Scientist: The target is a heavy-metal-associated domain-containing protein from Alphaproteobacteria: MLHLEIANMSCGGCAHGVTNTIRAVAPQAAVEIQLAERKVTVRGAPDEAKVVEALKSTGFETSVSEALAE

The starting antibody Fv, with heavy (HC) and light (LC) chains each numbered sequentially: VH: EVQLVESGGGLVKPGGSLRLSCAASGFTISDVAMNWVRQAPGKGLEWVGRINHKGARKPTDYAAPVKGRFTISRDDSKNTLYLQMNSLKSEDTAVYYCTTEGYDEETQEDYNYWGQGTLVTVSS VL: QSVLTQPPSVSGAPGQRVTISCTGSSSNTGRFFVVYWYQQLPGTAPKLIIYGNDLRPSGVPDRFSASKSGPSASLAITGLQAEDEADYYCQSQYIGGSSIAVFGTGTKVTVL

Backbone model:
Amino acid sequence: MLHLEIANMSCGGCAHGVTNTIRAVAPQAAVEIQLAERKVTVRGAPDEAKVVEALKSTGFETSVSEALAE
Amino acid sequence: EVQLVESGGGLVKPGGSLRLSCAASGFTISDVAMNWVRQAPGKGLEWVGRINHKGARKPTDYAAPVKGRFTISRDDSKNTLYLQMNSLKSEDTAVYYCTTEGYDEETQEDYNYWGQGTLVTVSS
Amino acid sequence: QSVLTQPPSVSGAPGQRVTISCTGSSSNTGRFFVVYWYQQLPGTAPKLIIYGNDLRPSGVPDRFSASKSGPSASLAITGLQAEDEADYYCQSQYIGGSSIAVFGTGTKVTVL
């Protein structure tokens, strides 16, 4: 499970851009977005580093964050 | 029920000012990004500007033709969005719509509500 | 130059497929944009029919579909029906920092 923070994800359009970018690399991944918190959770991405790289290259200010167990 | 109702349109001379209101019900406007979009008679849609949700890093953005002349604000106590239009020009004549740029975190769908529009005519 | 160019009109008979192109200008090249599509019936406010480049809101028929490749986007309407006669607009929104939105020039769809 990949936990991300995307600092410049400020609107619904950006959230969809994030989702589309992730699904281009990991089409089967489940993507959950908490827009107000700028947080993204990705389940089932076979190559998490590739997801992060794709987001950064698209222009998203992406960092991998540690999540509390839930 | 969700509703957006624009008001404050009318006839104004070039160089004048006008303030439009967009009263919202059925949701809280500070929780979503809101846009103003205009449509000159018989013409296409033109984005005017956006006010982001409460707490966003950048609160507003404007289209180049209106930057410095128009100001978007909101009054959370009245759940109302405003467009202050100064130094009006004939090319600002249009129907002005307010609309949402909302995102439902549970369904991961955009929701997009529009008002009926209010006409602003700038003519000498 | 924030311009999204659409054909002024397209037409088709009932049951046919029509496509509407939406192409960014050179000033949009090299930027990442998310594309939306709106339907505007005569005398009404626009209605969102595609968001996030290719996603349909609940309640929009699956005969509406869209795609995006770089600065170009396309809306397809299959099984064309009389109620599809309307104006259609693409809209791009820049991803990242400054959130600038641009509407396309609009396309009138006529059902023959």
């Amino acid at each position: 499970m990949l936990h991300l923070e995307i600092a410049n994800m400020s609107c619904g359009g950006c959230a969809h851009g994030v989702t589309n970018t992730i699904r281009a690399v990991a089409p089967q991944a489940a993507v959950e977005i908490q827009l107000a918190e700028r947080k993204v959770t990705v389940r089932g991405a076979p190559d998490e580093a590739k997801v992060v790289e794709a987001l950064k290259s698209t222009g998203f200010e992406t960092s991998v964050s540690e999540a509390l167990a839930e | 029920e969700v509703q957006l109702v624009e008001s404050g349109g009318g006839l104004v001379k070039p160089g004048g000012s006008l303030r439009l209101s967009c009263a919202a019900s059925g949701f809280t406007i500070s929780d979503v990004a809101m846009n103003w979009v205009r449509q000159a008679p018989g013409k296409g849609l033109e984005w005017v500007g956006r006010i982001n949700h409460k707490g966003a890093r950048k609160p507003t953005d404007y289209a180049a033709p209106v930057k410095g002349r128009f100001t978007i604000s909101r009054d959370d106590s009245k759940n109302t969005l405003y467009l202050q239009m100064n130094s009006l020009k004939s090319e600002d004549t249009a129907v002005y719509y307010c609309t949402t740029e909302g995102y439902d975190e549970e369904t991961q769908e955009d929701y997009n509500y529009w008002g009926q529009g209010t006409l602003v005519t700038v003519s000498s | 130059q924030s311009v999204l160019t659409q054909p002024p009109s397209v037409s088709g008979a009932p049951g046919q497929r029509v496509t509407i192109s939406c192409t960014g200008s050179s000033s949009n090249t090299g930027r990442f944009f998310v594309v939306y599509w709106y339907q505007q019936l005569p005398g009404t406010a626009p209605k969102l029919i595609i968001y996030g480049n290719d996603l349909r809101p609940s309640g929009v028929p699956d005969r509406f579909s869209a795609s995006k490749s770089g600065p170009s986007a396309s809306l397809a309407i299959t099984g064309l029906q009389a109620e599809d006669e309307a104006d259609y607009y693409c809209q791009s929104q820049y991803i990242g920092g400054s959130s600038i939105a641009v509407f396309g020039t609009g396309t009138k769809v006529t059902v023959l």

All structures and effects on binding here are computed, not measured.

What does HC Y103->A + LC G52->S do?

Colleague: The calculation disfavors it. HC Y103, in CDR-H3, lies against target G12, A15, H16, I33 and L35, while LC G52 only grazes H16. The variant has no reliable pose, so blaming the missing ring is an inference.

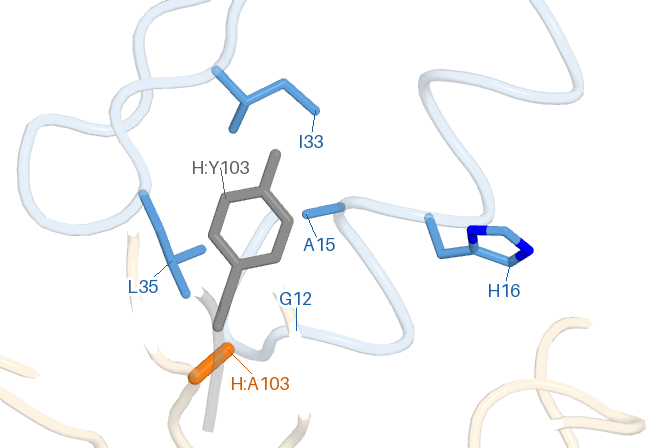
HC Y103->A by target G12, A15, H16, I33 and L35, with the old side chain gray, the new orange and target residues blue. In every panel, a dashed line is a polar contact in that particular model; the text counts only contacts that most of the models share.

Scientist: And HC Y103->N + LC G97->F?

Colleague: The predicted effect is neutral, so the baseline stays. Asparagine keeps only target L35, and LC F97 just brushes E61. The pose shifts, bringing HC D31 to target A36 and R38 and HC A33 to S10, which may compensate.

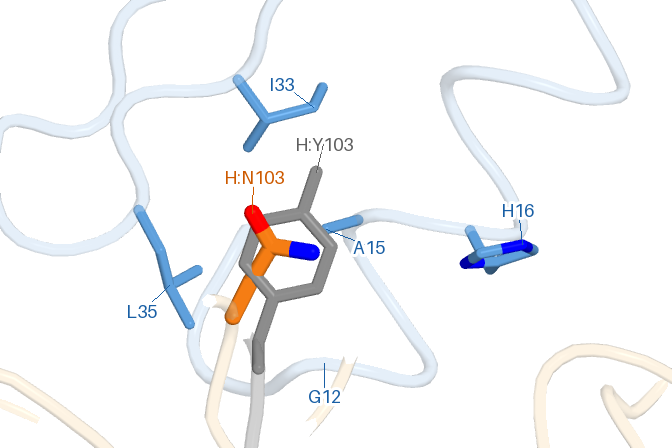
HC Y103->N by target G12, A15, H16, I33 and L35.

Scientist: What about LC Y36->R + LC L55->Y?

Colleague: The modelled interaction holds about level, and neither edit is kept. Arginine loses the tyrosine's packing and backbone hydrogen bond at target G13, while LC Y55 settles against H16. The two may cancel.

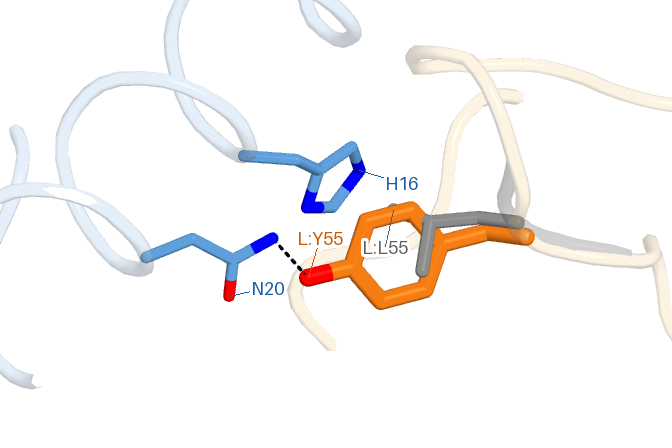
LC L55->Y by target H16 and N20, with the old binder laid onto the new pose.

Scientist: HC A56->K + LC S99->Q?

Colleague: There is no appreciable predicted change, so the baseline stands. Before and after, these positions only skim target R38 and S10, respectively.

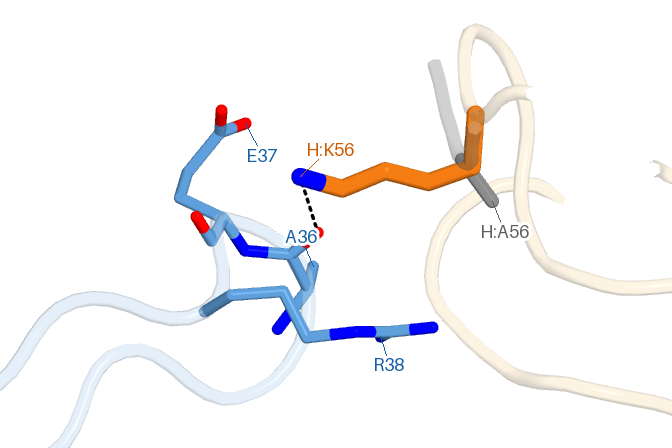
HC A56->K by target A36, E37 and R38, with the old binder laid onto the new pose.

Scientist: How does HC Y103->R + HC D110->R fare?

Colleague: The modelled interface deteriorates. The edits replace the ring's broad packing and an aspartate that hydrogen-bonds to target H16. Two positive charges may suit this partly nonpolar patch poorly, but no dependable pose shows why.

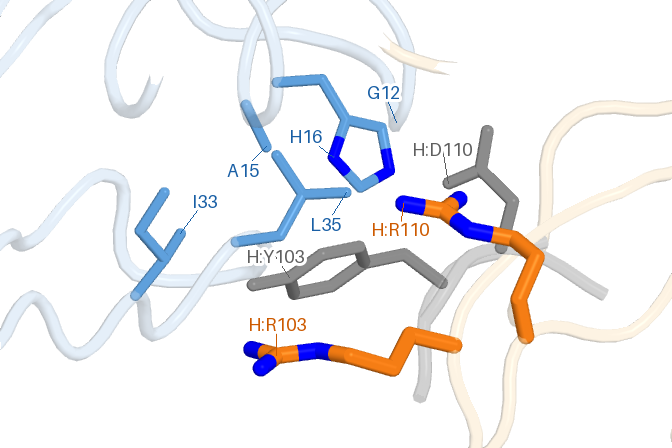
HC Y103->R + HC D110->R laid onto the earlier pose, by target G12, A15, H16, I33 and L35.

Scientist: Suppose we take HC E101->D + HC E105->D.

Colleague: That is a predicted gain, and it becomes the baseline. HC E101 rested on target C11, whereas D101 hydrogen-bonds to the backbone of G12. HC D105 preserves the packing on Q34 and the bond to L35's backbone. HC N52 also gains packing on S10, and LC V34 on H16. Shorter acids may seat CDR-H3 more snugly, though neither edit is isolated.

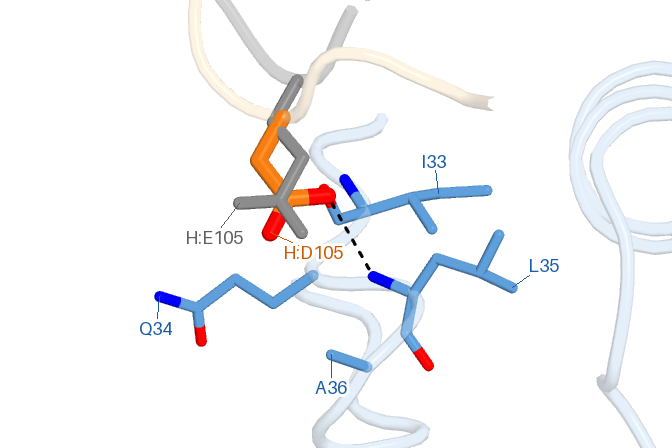
HC E105->D by target I33, Q34, L35 and A36.

Scientist: From there, HC A56->E + HC D105->A?

Colleague: The modelled interaction gets weaker. Alanine gives up the contacts with target Q34 and L35, and glutamate merely skirts A7, N8, S10 and R38 without forming a salt bridge. HC G55 also loses its backbone bond to R38.

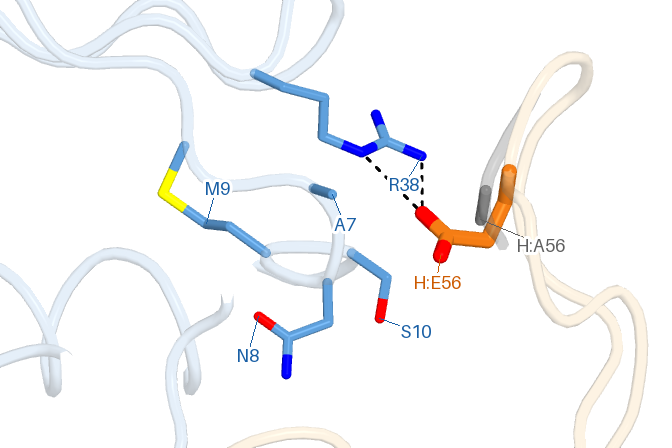
HC A56->E by target A7, N8, M9, S10 and R38.

Scientist: What happens with HC G55->V + HC D101->G?

Colleague: The predicted effect is negative. Valine lacks the glycine's bond to target R38, HC G101 no longer holds G12, and HC N52 lets go of S10. Losing polar anchors in two loops is a plausible cause.

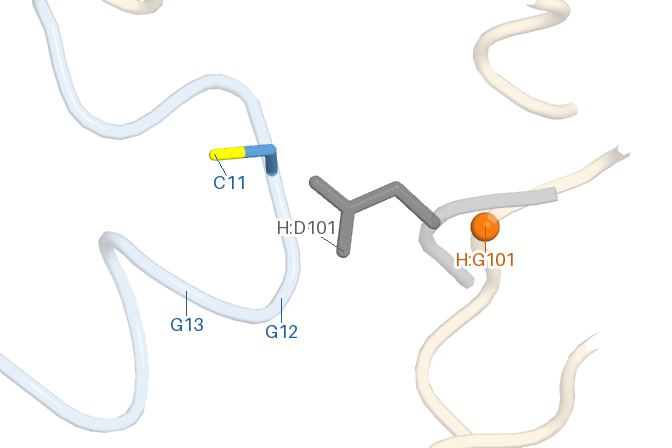
HC D101->G by target C11, G12 and G13.

Scientist: And HC G55->E + HC D101->Y?

Colleague: This pair is disfavored by the calculation too. Neither new residue makes lasting contact, so the same bonds to target R38 and G12 vanish. New ones from HC H53 to R38 and HC Q108 to I33's backbone apparently fall short.

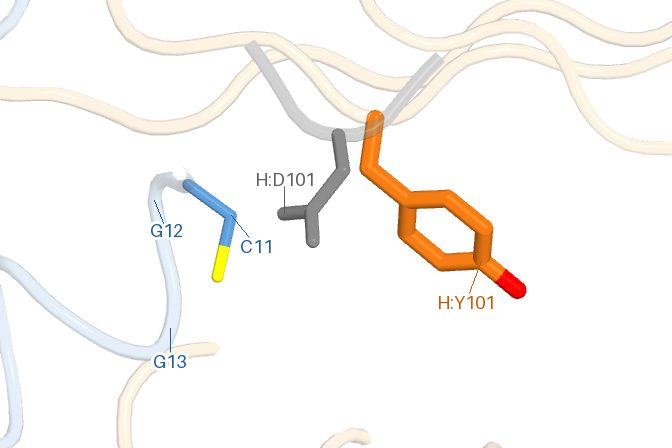
HC D101->Y by target C11, G12 and G13.

Scientist: What of HC A33->W + HC N52->T?

Colleague: It gives a predicted loss. HC A33 sits against target C11, and HC N52 packs on and hydrogen-bonds to S10. Tryptophan might crowd that loop, but the variant's placement is too uncertain to tell.

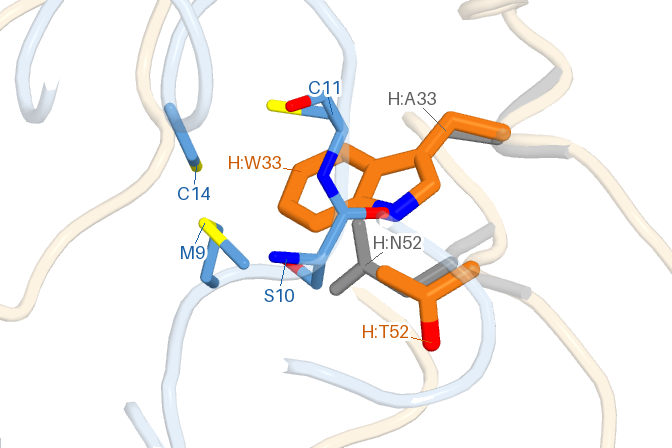
HC A33->W + HC N52->T laid onto the earlier pose, by target M9, S10, C11 and C14.

Scientist: How about HC A56->F + LC Q93->V?

Colleague: The modelled interface improves, and both edits join the baseline. Where alanine hardly reached, the CDR-H2 phenylalanine covers target N8, S10 and R38, although HC G55 loses its R38 bond. LC V93 only grazes C11. A flat ring may fit this surface better than lysine or glutamate, but the pair shares the credit.

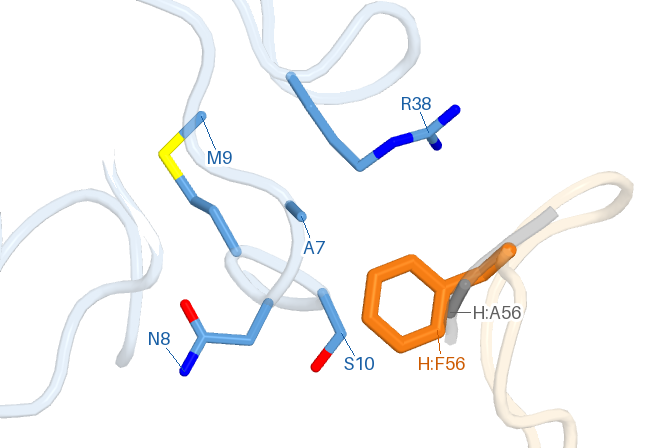
HC A56->F by target A7, N8, M9, S10 and R38.

Scientist: Then HC D105->A + LC N53->K?

Colleague: The modelled interaction weakens. Alanine again forfeits target Q34 and the L35 backbone bond, while LC position 53 stays marginal to N20. Two losses sharing this alanine suggest the aspartate is useful.

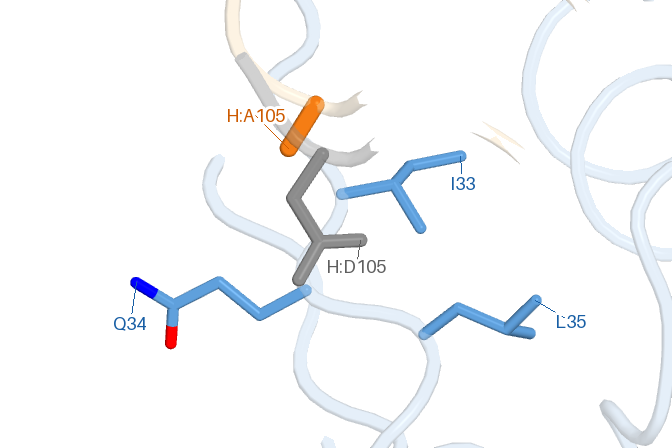
HC D105->A by target I33, Q34 and L35.

Scientist: HC D101->Y + LC Y36->H?

Colleague: The predicted loss is large. Both original residues hydrogen-bond to the target backbone, at neighboring G12 and G13. Disturbing both may unseat that helix, though no trustworthy pose confirms it.

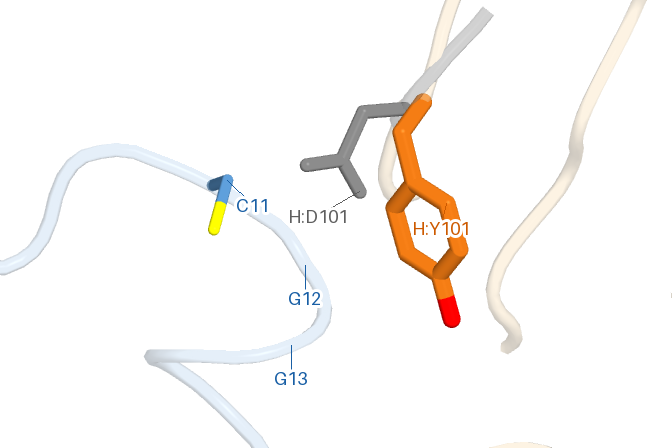
HC D101->Y by target C11, G12 and G13.

Scientist: What comes of LC Y51->T + LC I95->F?

Colleague: The calculation strongly favors it, making this the new baseline. Framework LC T51 packs on target H16 as tyrosine did. In CDR-L3, F95 keeps the isoleucine's C14 and F60, adds G59, and bonds through its backbone to N8. HC R50 and H53 gain bonds to the backbones of S10 and A36, while HC D105 loses its bond to L35. The ring probably fills this nonpolar patch better, though threonine may contribute.

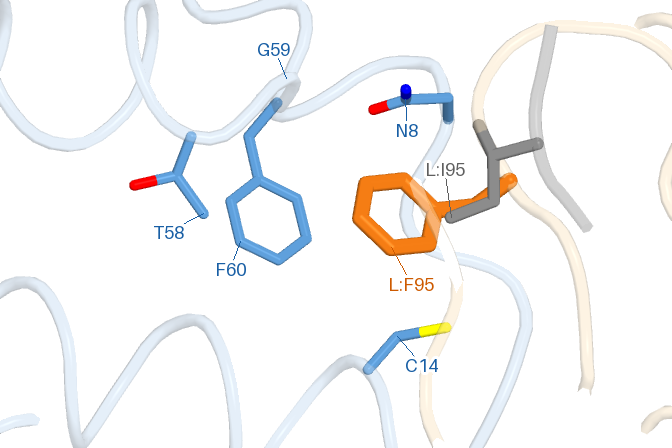
LC I95->F by target N8, C14, T58, G59 and F60, with the old binder laid onto the new pose.

Scientist: And LC G52->V + LC F95->L?

Colleague: The modelled interface deteriorates sharply. Leucine retains target C14 and F60 but loses G59 and N8, and those new HC R50 and H53 bonds disappear. That fits a role for the ring, although LC V52, now against G13 and H16, could also displace the binder.

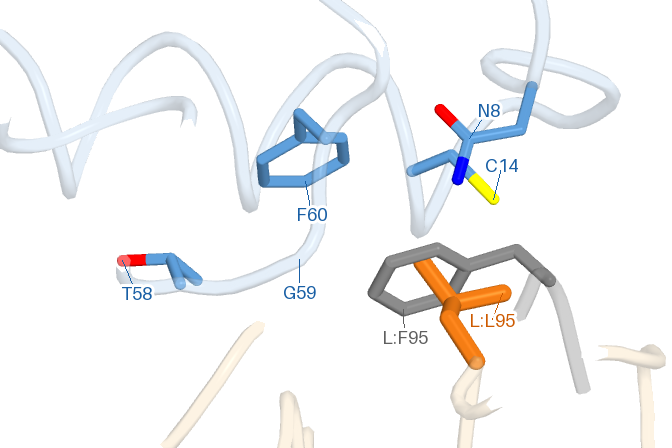
LC F95->L by target N8, C14, T58, G59 and F60.

Scientist: What about HC D101->I + LC G96->L?

Colleague: The predicted effect is strongly negative. Isoleucine bonds to target G12 through its backbone, but lacks the aspartate's polar side chain and loses C11. LC L96 makes no steady contact. The pose shifts, breaking the HC R50 bond to S10 and the HC H53 bond to A36.

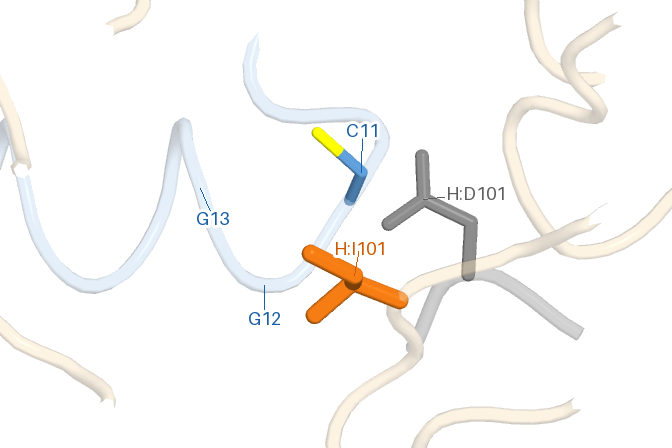
HC D101->I by target C11, G12 and G13.

Scientist: Which design comes out best overall?

Colleague: The one carrying HC A56->F + HC E101->D + HC E105->D + LC Y51->T + LC Q93->V + LC I95->F. It is predicted to bind far better than the start, with moderate confidence in the interface: VH: EVQLVESGGGLVKPGGSLRLSCAASGFTISDVAMNWVRQAPGKGLEWVGRINHKGFRKPTDYAAPVKGRFTISRDDSKNTLYLQMNSLKSEDTAVYYCTTDGYDDETQEDYNYWGQGTLVTVSS VL: QSVLTQPPSVSGAPGQRVTISCTGSSSNTGRFFVVYWYQQLPGTAPKLIITGNDLRPSGVPDRFSASKSGPSASLAITGLQAEDEADYYCQSVYFGGSSIAVFGTGTKVTVL

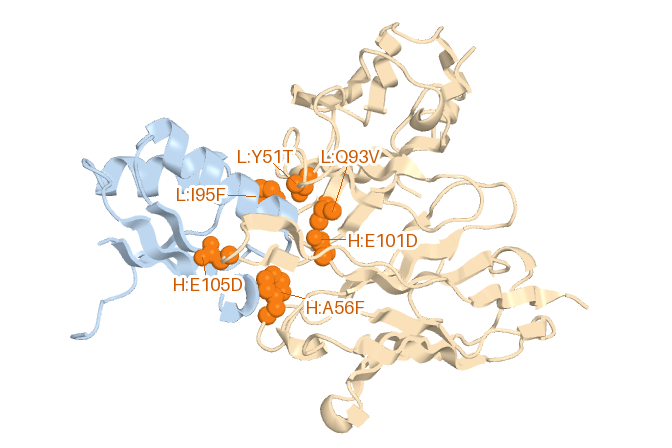
The final complex, with the target pale blue, the binder pale orange and side chains that differ from the start as orange spheres.

Scientist: So what does this target want from a binder?

Colleague: The predictions favor hydrogen bonds to the backbone around target S10 to G13, supplied by HC R50, a short acid at HC 101 and tyrosine at LC 36. They favor aromatic packing nearby: HC F56 on N8, S10 and R38, LC F95 on C14, G59 and F60, and HC Y103 on A15, H16, I33 and L35, although asparagine there is tolerated in a shifted pose. HC D105 ends up bonding to I33's backbone despite the like charge of E32. HC H53 holds A36 and R38, HC D110 bonds to H16, and HC R57 pairs with E61.

Since every step pairs two edits, single-residue lessons remain inferences. The calculations argue against glycine, tyrosine or isoleucine at HC 101, alanine or arginine at HC 103, alanine at HC 105, leucine at LC 95, and added bulk at HC 33 or HC 55.